Side-chain replacements in a minibinder against a PaaI family thioesterase

The target was a PaaI family thioesterase from Roseobacteraceae.

Target sequence: MTPFEFAQTVFDAQPFTRDLGAELLEASADGVVVALDLAPRHLQQHGIVHGGVLSAMADIALAFAGGLAMGSDAVTSEFKINYIRPVTGAGLLVRAEALGVTKRQAVVQARVFAGEALCCVAQGTIIRV

Starting binder sequence: GLERLIEAAADIVRYSAENDVVESAPIFEKFKDYGITELSAYRLRSEDNGDYIYYLRLRDDDGEEIKARAVVDEDGDIVLTVRDNGRTITVRN

The two are predicted to dock like this:
Amino acid sequence: MTPFEFAQTVFDAQPFTRDLGAELLEASADGVVVALDLAPRHLQQHGIVHGGVLSAMADIALAFAGGLAMGSDAVTSEFKINYIRPVTGAGLLVRAEALGVTKRQAVVQARVFAGEALCCVAQGTIIRV
Amino acid sequence: GLERLIEAAADIVRYSAENDVVESAPIFEKFKDYGITELSAYRLRSEDNGDYIYYLRLRDDDGEEIKARAVVDEDGDIVLTVRDNGRTITVRN
């Protein structure tokens, strides 16, 4: 089973992630790419993407990137996100990679794009379970 | 079937690369004659070498679907990997 096939199995088993509509595009020890086709349910009352959707996409990407980098089942301990600009459009793409890895934790960075515009940056700590 | 979707994906990547277009709606209108009923398209710039990577999901009017990862090589050909089965195909310009 490749790292991608393993990550895909875990990804597909997550009811929240399925309901959100997120899709795993790439996954290895070197990082992940996650996409989301935007739908009306992702929008806040003024028609821009809800910050909760952006933070959920970041958290998913951080956790998978950290877990794959450590080679372990993992959960997010904490992260900070900066919302750089309002988000509209057809979809989101998040890329995440570990910046530093130990046996017990990974420090991971995620960047969220709408089209090719950077709309969020996040950094967090992913811990081994 | 699958060959129609592979041909559509390669032509979409070529169009996207030649015209610097990644927006799903104009692409969908351009390629609807392939019998495509759903299209998702994403472009990512590789940090390793600066090349664009294209991610496509296509569904046709028979309900067949592919998910593809593609790059344009230095000869201008489309190197396409069907993620569903790992098959890599070079589609010549």
């Amino acid at each position: 089973m490749t790292p991608f096939e393993f990550a895909q199995t875990v990804f597909d088993a997550q009811p929240f992630t399925r309901d959100l509509g997120a899709e795993l595009l790439e996954a290895s020890a070197d990082g992940v790419v996650v996409a989301l086709d935007l739908a009306p349910r992702h929008l806040q009352q003024h028609g821009i993407v809800h910050g909760g959707v952006l933070s959920a996409m970041a958290d998913i990407a951080l956790a998978f990137a950290g877990g794959l980098a450590m080679g372990s089942d993992a959960v997010t301990s904490e992260f900070k996100i900066n919302y750089i600009r309002p988000v509209t459009g057809a979809g989101l793409l998040v890329r995440a990679e570990a910046l530093g890895v130990t046996k017990r934790q990974a420090v991971v960075q995620a960047r969220v794009f709408a089209g090719e515009a950077l709309c969020c940056v996040a950094q967090g700590t992913i811990i081994r379970v | 079937g699958l060959e129609r979707l592979i041909e559509a994906a390669a032509d979409i990547v070529r169009y996207s690369a030649e015209n610097d277009v990644v927006e799903s709606a104009p692409i969908f209108e351009k390629f609807k004659d392939y019998g495509i009923t759903e299209l998702s398209a994403y472009r990512l710039r590789s940090e390793d070498n600066g090349d664009y990577i294209y991610y496509l999901r296509l569904r046709d009017d028979d309900g067949e679907e592919i998910k593809a990862r593609a790059v344009v090589d230095e000869d201008g050909d489309i190197v396409l990997t069907v993620r569903d089965n790992g098959r890599t195909i070079t589609v010549r310009n």

All structures and binding outcomes described here were computed, not measured.

(1) Tyr42→Leu/Arg69→His weakened the modelled interaction relative to the starting binder, which served as the template until a variant improved on it. Leucine still touched target Leu93 but could not make the tyrosine's hydrogen bonds to target Leu36 and Asp37. His69 gave up a salt bridge to target Glu26, and the binder shifted.

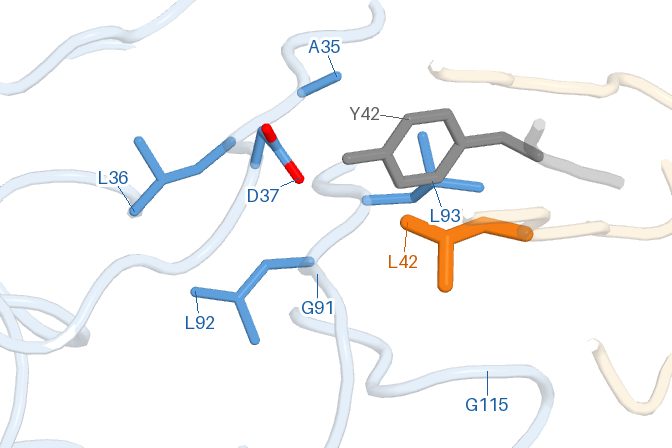
Tyr42→Leu near target Leu36, Asp37 and Leu93, with the old side chain gray, the new one orange and target residues blue. Throughout, dashed lines are the polar contacts of just the one model drawn; the text goes by what most predictions agree on, which may be fewer bonds.

(2) Glu47→Arg/Arg57→Glu came out far behind in the prediction, with no reliable placement of the binder. The original residues had formed salt bridges with target Arg111 and Asp37, respectively, so reversing both charges probably turned attraction into repulsion.

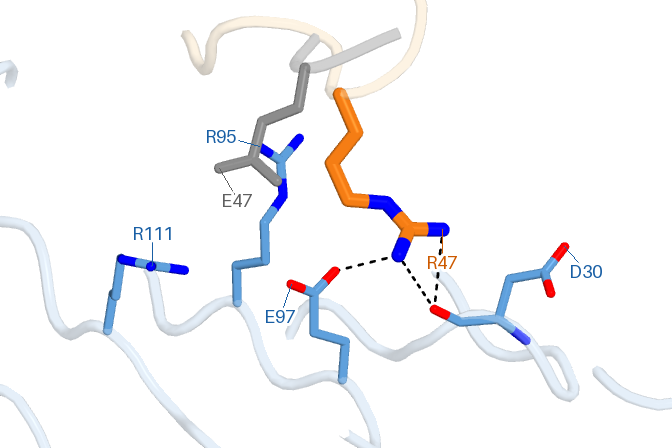
Glu47→Arg with target Asp30, Arg95, Glu97 and Arg111.

(3) With Arg43→Lys/Ile53→Val, the modelled interaction got weaker. Lysine kept the salt bridge to target Glu116, and valine lost only a marginal contact with target Glu26. Binder Glu47 no longer rested against target Arg95, but these small changes did not clearly explain the result.

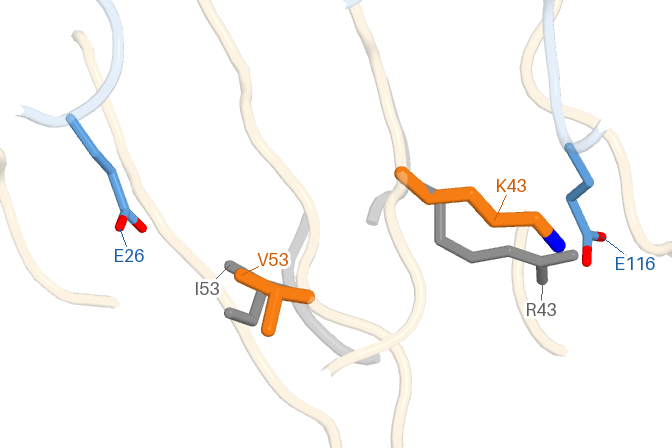
Arg43→Lys/Ile53→Val with target Glu26 and Glu116.

(4) Arg43→Asp/Leu44→Ala fell far behind the template in the prediction, and the binding mode was uncertain. Aspartate put a negative charge where arginine had paired with target Glu116. Alanine was probably too small to reproduce leucine's packing against target Val33, Leu93 and Arg95.

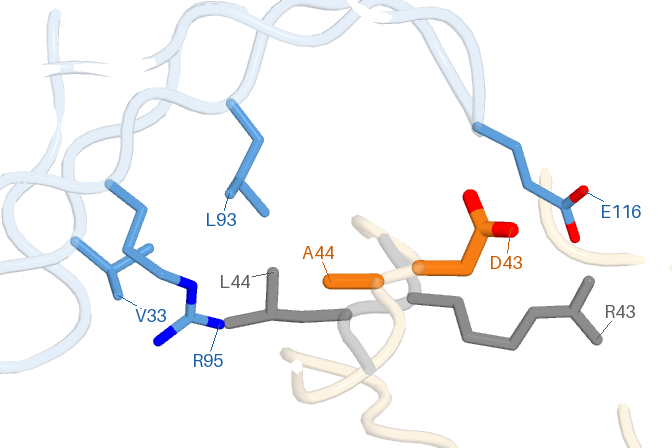
Arg43→Asp/Leu44→Ala with target Val33, Leu93, Arg95 and Glu116.

(5) Leu44→Asp/Tyr55→Phe gave a weaker modelled interaction. Asp44, on the binder's first strand, gained a salt bridge to target Arg95 but lost contact with target Val33. Phe55, on the second strand, lacked the hydroxyl that had bonded to target Glu26. The new charge pair apparently did not offset these losses and the reduced packing of binder Tyr42.

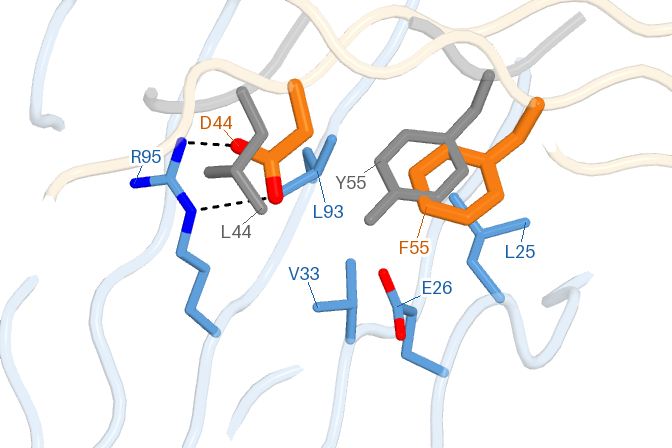
Leu44→Asp/Tyr55→Phe with target Leu25, Glu26, Val33, Leu93 and Arg95.

(6) The Lys67→His/Arg83→Tyr variant came out behind in the prediction. Both original residues, on the third and fourth strands, had formed salt bridges with target Glu23. In the shifted complex, His67 made only glancing contacts and Tyr83 lay against target Phe4, seemingly a poor exchange for the charge pairs.

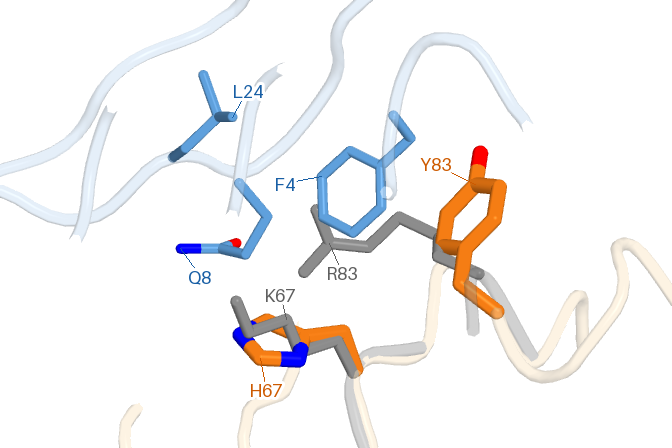
Lys67→His/Arg83→Tyr with target Phe4, Gln8 and Leu24, the old binder overlaid on the new pose.

(7) Arg43→Lys/Ile53→Tyr made the modelled interaction much weaker. Tyr53 gained a hydrogen bond to target Glu26, but the binder moved and position 43 lost its salt bridge to target Glu116. Binder Ser40 and Tyr42 also lost hydrogen bonds to target Asp37, which may have outweighed the gain.

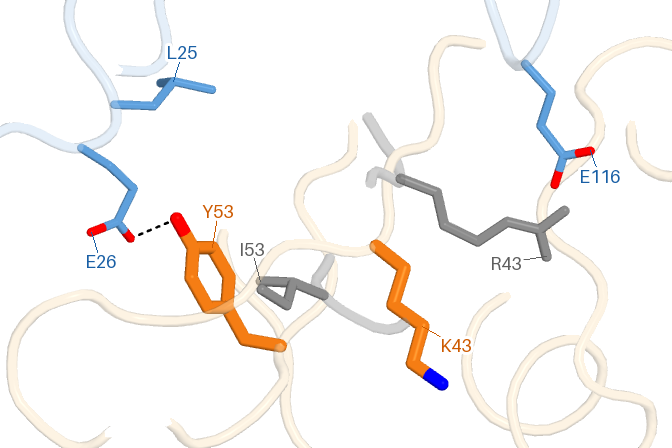
Arg43→Lys/Ile53→Tyr with target Leu25, Glu26 and Glu116.

(8) Ser40→Lys/Leu44→Phe finished behind the template in the prediction. Lys40 replaced a hydrogen bond to target Asp37 with a salt bridge, while Phe44 kept only Leu93 of leucine's target partners. The binder shifted and its Tyr42 lost the hydrogen bonds to target Leu36 and Asp37, a plausible source of the decline.

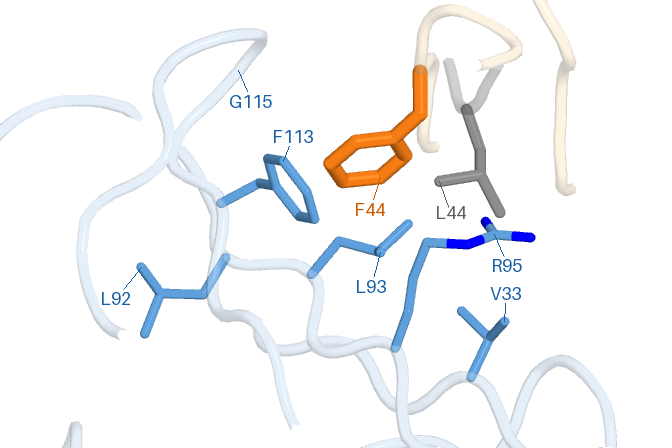
Leu44→Phe with target Val33, Leu93, Arg95 and Phe113.

(9) Glu47→Leu/Arg69→Lys came out far behind in the prediction and yielded no dependable complex. Leucine removed the charge that had paired with target Arg111, and the shorter lysine may have reached target Glu26 less well than arginine. Their effects could not be separated.

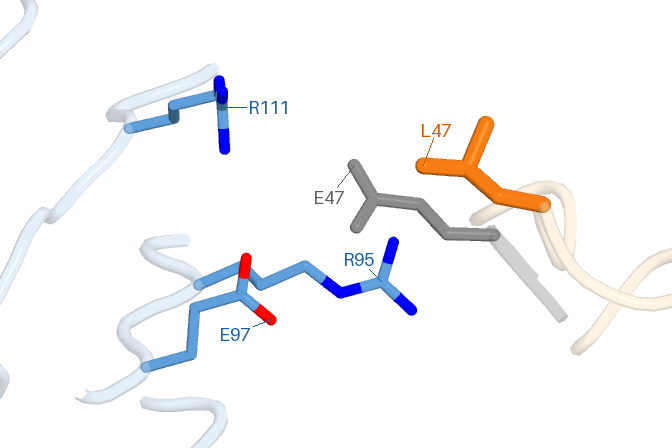
Glu47→Leu with target Arg95, Glu97 and Arg111.

(10) With Leu44→Phe/Glu47→Ile, the modelled interaction got much stronger. Phe44 retained target Val33 and Leu93 and exchanged Arg95 for Leu25 and Glu26. In the adjoining binder loop, Glu47 had paired with target Arg111 but sat near the like charge of target Glu97. Ile47 instead lay along target Asp30 to Val33, and both its backbone and binder Ser46 hydrogen-bonded to target Glu26. Since Phe44 had also appeared in variant 8, its value probably depended on the accompanying replacement. This variant became the template.

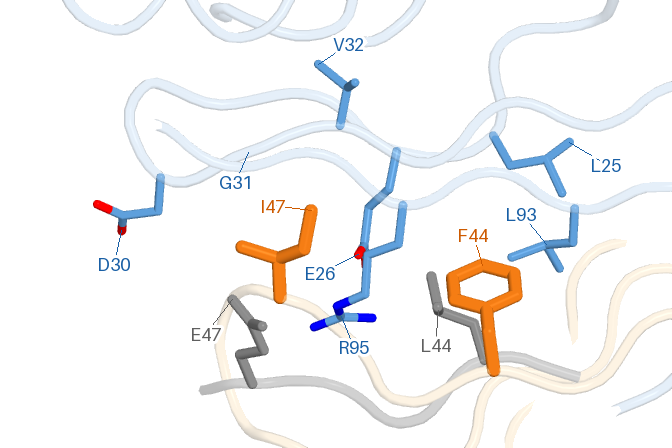
Leu44→Phe/Glu47→Ile with target Leu25, Glu26, Asp30 to Val32 and Leu93, the old binder overlaid on the new pose.

(11) Ile47→Val/Tyr55→Phe fell far behind the new template in the prediction. The smaller valine kept the backbone bond to target Glu26 but left the Asp30 to Val33 stretch for target Arg95. Phe55 lost the hydrogen bond and packing that Tyr55 made with target Glu23 in this template, and the binder shifted.

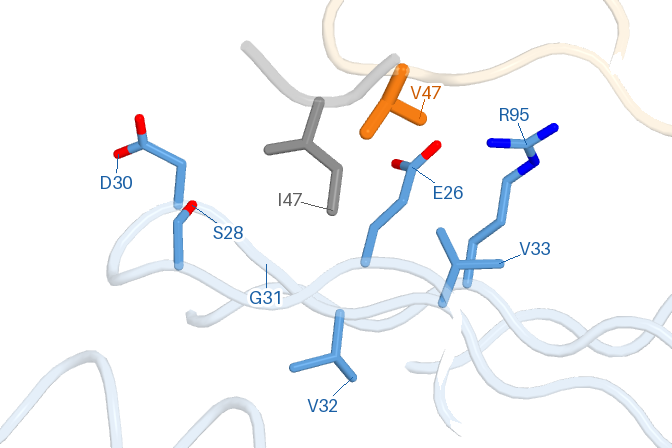
Ile47→Val with target Glu26, Asp30 to Val33 and Arg95.

(12) Tyr42→Lys/Tyr55→Phe greatly weakened the modelled interaction. Lys42 formed a salt bridge with target Asp37 but lost the hydrogen bonds to the target backbone at Leu36 and Asp37, while Phe55 again lost target Glu23. A charge pair seemed unable to substitute for the tyrosines' combined packing and hydrogen bonding.

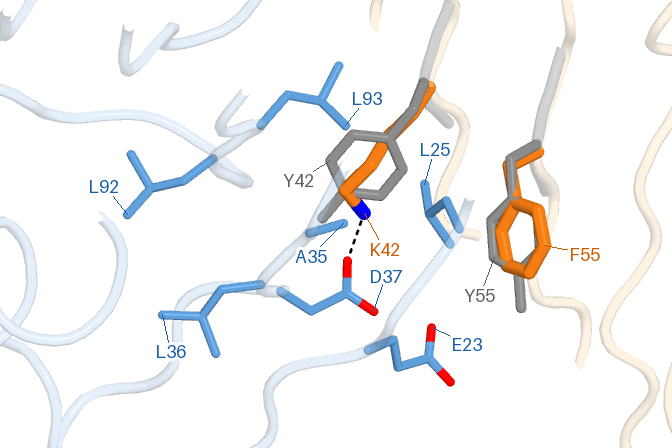
Tyr42→Lys/Tyr55→Phe with target Glu23, Leu25, Leu36 and Asp37.

(13) For Ser46→Glu/Arg83→Glu, the modelled interaction was much weaker. Glu46 traded serine's hydrogen bond to target Glu26 for a salt bridge with target Arg95. Glu83 lost arginine's hold on target Gln8, Glu23 and Leu24, plausibly through repulsion by Glu23. The binder moved, taking its Phe44 off target Leu25 and Glu26.

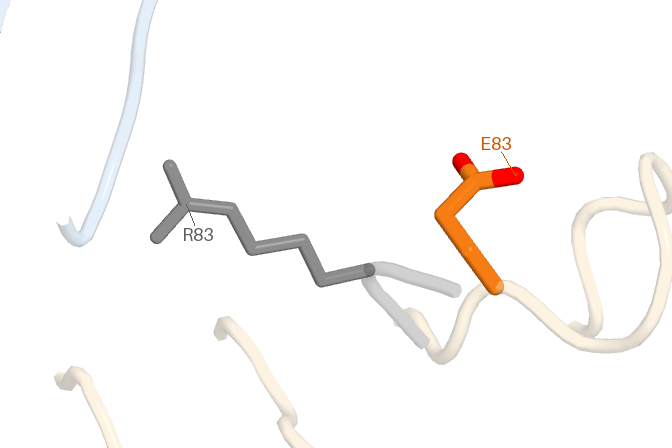
Arg83→Glu, the old binder overlaid on the new pose, with no target residue close enough to draw.

(14) Arg43→Glu/Arg69→Lys came out far behind in the prediction, and the binder could not be placed with confidence. The arginines had paired with target Glu116 and Glu26, respectively. Glutamate probably repelled the former, while lysine kept the charge but perhaps not the geometry suited to the latter.

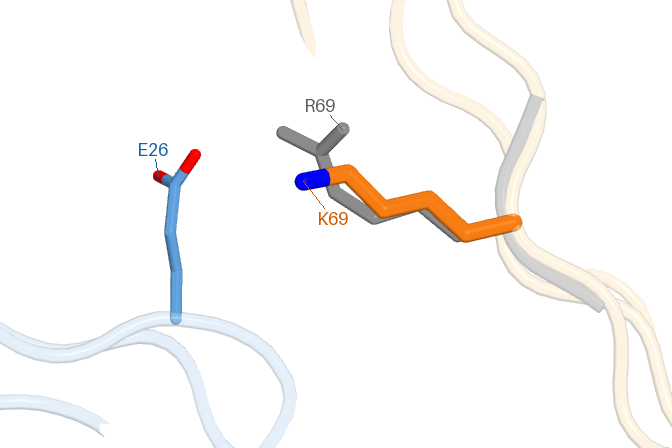
Arg69→Lys with target Glu26, the variant overlaid on the template's pose.

(15) Phe44→Arg/Ser46→Glu left the design far behind in the prediction, without a well-defined binding mode. Arginine introduced charge where the ring had covered hydrophobic target Leu25, Val33 and Leu93. Glutamate could not donate serine's hydrogen bond to target Glu26. Either change could have been responsible.

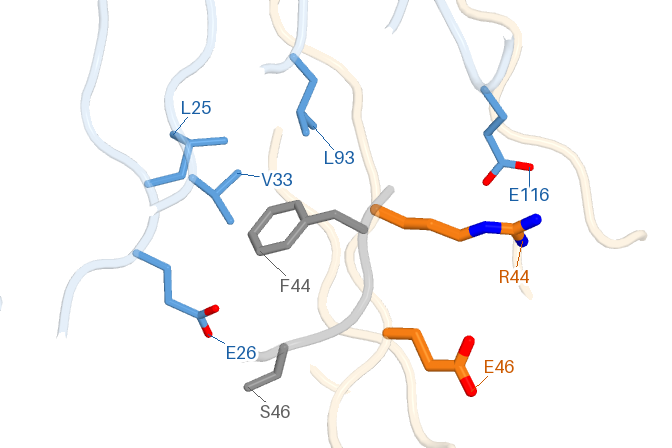
Phe44→Arg/Ser46→Glu with target Leu25, Glu26, Val33 and Leu93, the variant overlaid on the template's pose.

(16) The Arg45→Trp/Arg69→Lys variant was predicted to be far behind, with no trustworthy placement. Binder Arg45 had bonded to target Arg95 through its backbone, so that contact did not explain a side-chain preference. Every variant carrying Lys69 lacked a reliable complex, which cast suspicion on that replacement, although it was never tested alone.

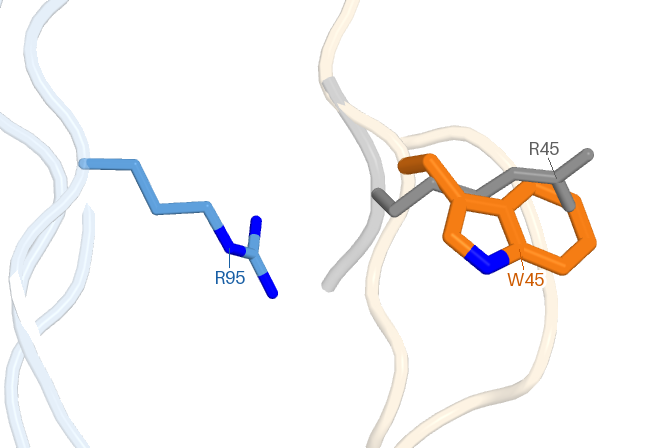
Arg45→Trp with target Arg95, the variant overlaid on the template's pose.

(17) Phe44→Val/Arg83→Gln produced a much weaker modelled interaction. Valine still met target Val33 and Leu93 but not Leu25 or Glu26, and neutral Gln83 lost the salt bridge to target Glu23. Binder Ser46 and Ile47 also lost their hydrogen bonds to target Glu26, suggesting that the ring had helped to seat the loop.

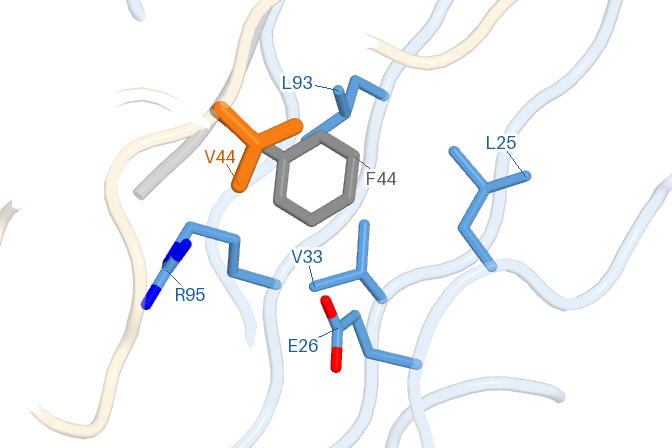
Phe44→Val with target Leu25, Glu26, Val33, Leu93 and Arg95.

(18) With Arg43→Gln/Lys67→Ser, the design came out behind in the prediction. The neutral side chains gave up salt bridges to target Glu116 and Glu23, respectively, and made almost no contact in return. This was consistent with a role for positive charge opposite these acidic residues.

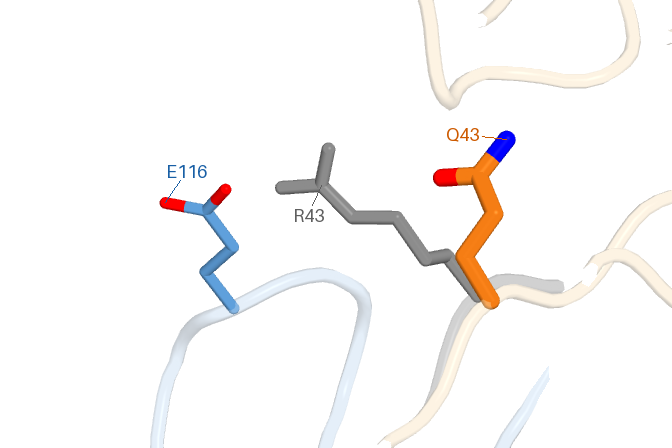
Arg43→Gln with target Glu116.

(19) Ile47→Phe/Tyr55→Trp strengthened the modelled interaction. Phe47 kept the backbone bond to target Glu26 and the packing along Asp30 to Val33, and also reached target Arg95 and Glu97. Trp55 lost the hydrogen bond to target Glu23 but, unlike Phe55, stayed against both Glu23 and Leu25. Binder Tyr42 gained contact with target Leu25. Broader packing probably explained the gain, and both replacements were kept.

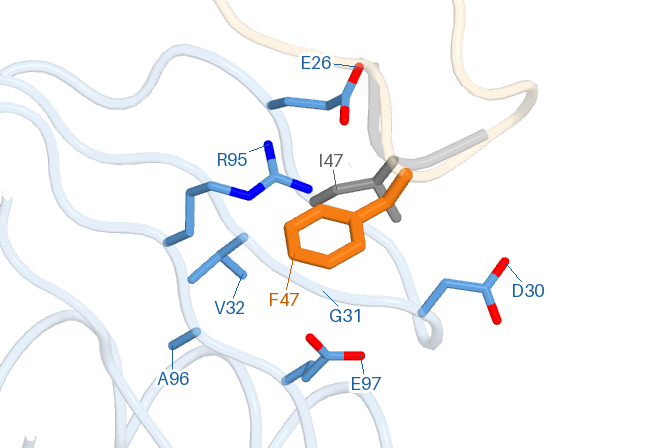
Ile47→Phe with target Glu26, Asp30 to Val32, Arg95 and Glu97.

Variant 19 was the best design overall. It differed from the start by Leu44→Phe/Glu47→Phe/Tyr55→Trp, came out far ahead of it in the prediction, and had a confidently modelled interface.

Final binder sequence: GLERLIEAAADIVRYSAENDVVESAPIFEKFKDYGITELSAYRFRSFDNGDYIYWLRLRDDDGEEIKARAVVDEDGDIVLTVRDNGRTITVRN

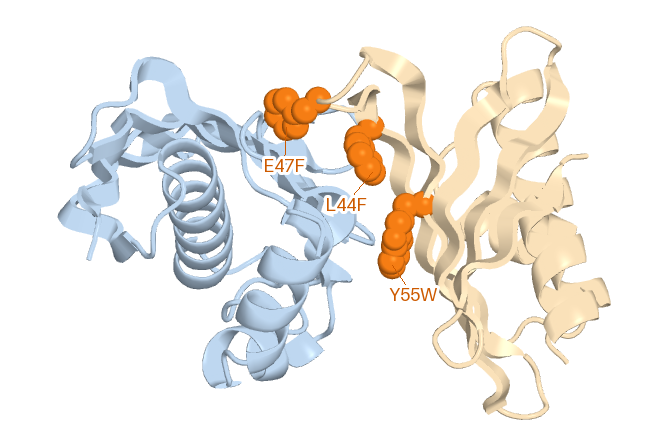
The final complex, with the target pale blue, the binder pale orange and side chains that differ from the start as orange spheres.

The predictions favored aromatic side chains laid across the target's strands. Binder Tyr42 combined packing on target Ala35 and Leu93 with hydrogen bonds to Leu36 and Asp37. Binder Phe44 covered target Leu25, Val33 and Leu93, and fared best alongside isoleucine or phenylalanine at position 47, lying along target Asp30 to Val33. At binder position 55, the leading designs had tyrosine or tryptophan against target Glu23 and Leu25.

Around this core, the predictions favored positive charges and small hydrogen-bond donors facing acidic residues. Binder Arg43, Arg57, Lys67 and Arg69 paired with target Glu116, Asp37, Glu23 and Glu26, respectively, while binder Ser40 and Ser46 bonded to target Asp37 and Glu26. Binder Arg83 also seemed worth keeping, although it was not among the final contacts. Changes to avoid were shrinking or charging the core side chains, placing phenylalanine at position 55, neutralizing or reversing the positive charges, and substituting lysine at positions 43 or 69. Because replacements were always made in pairs, each single-position preference remained an inference.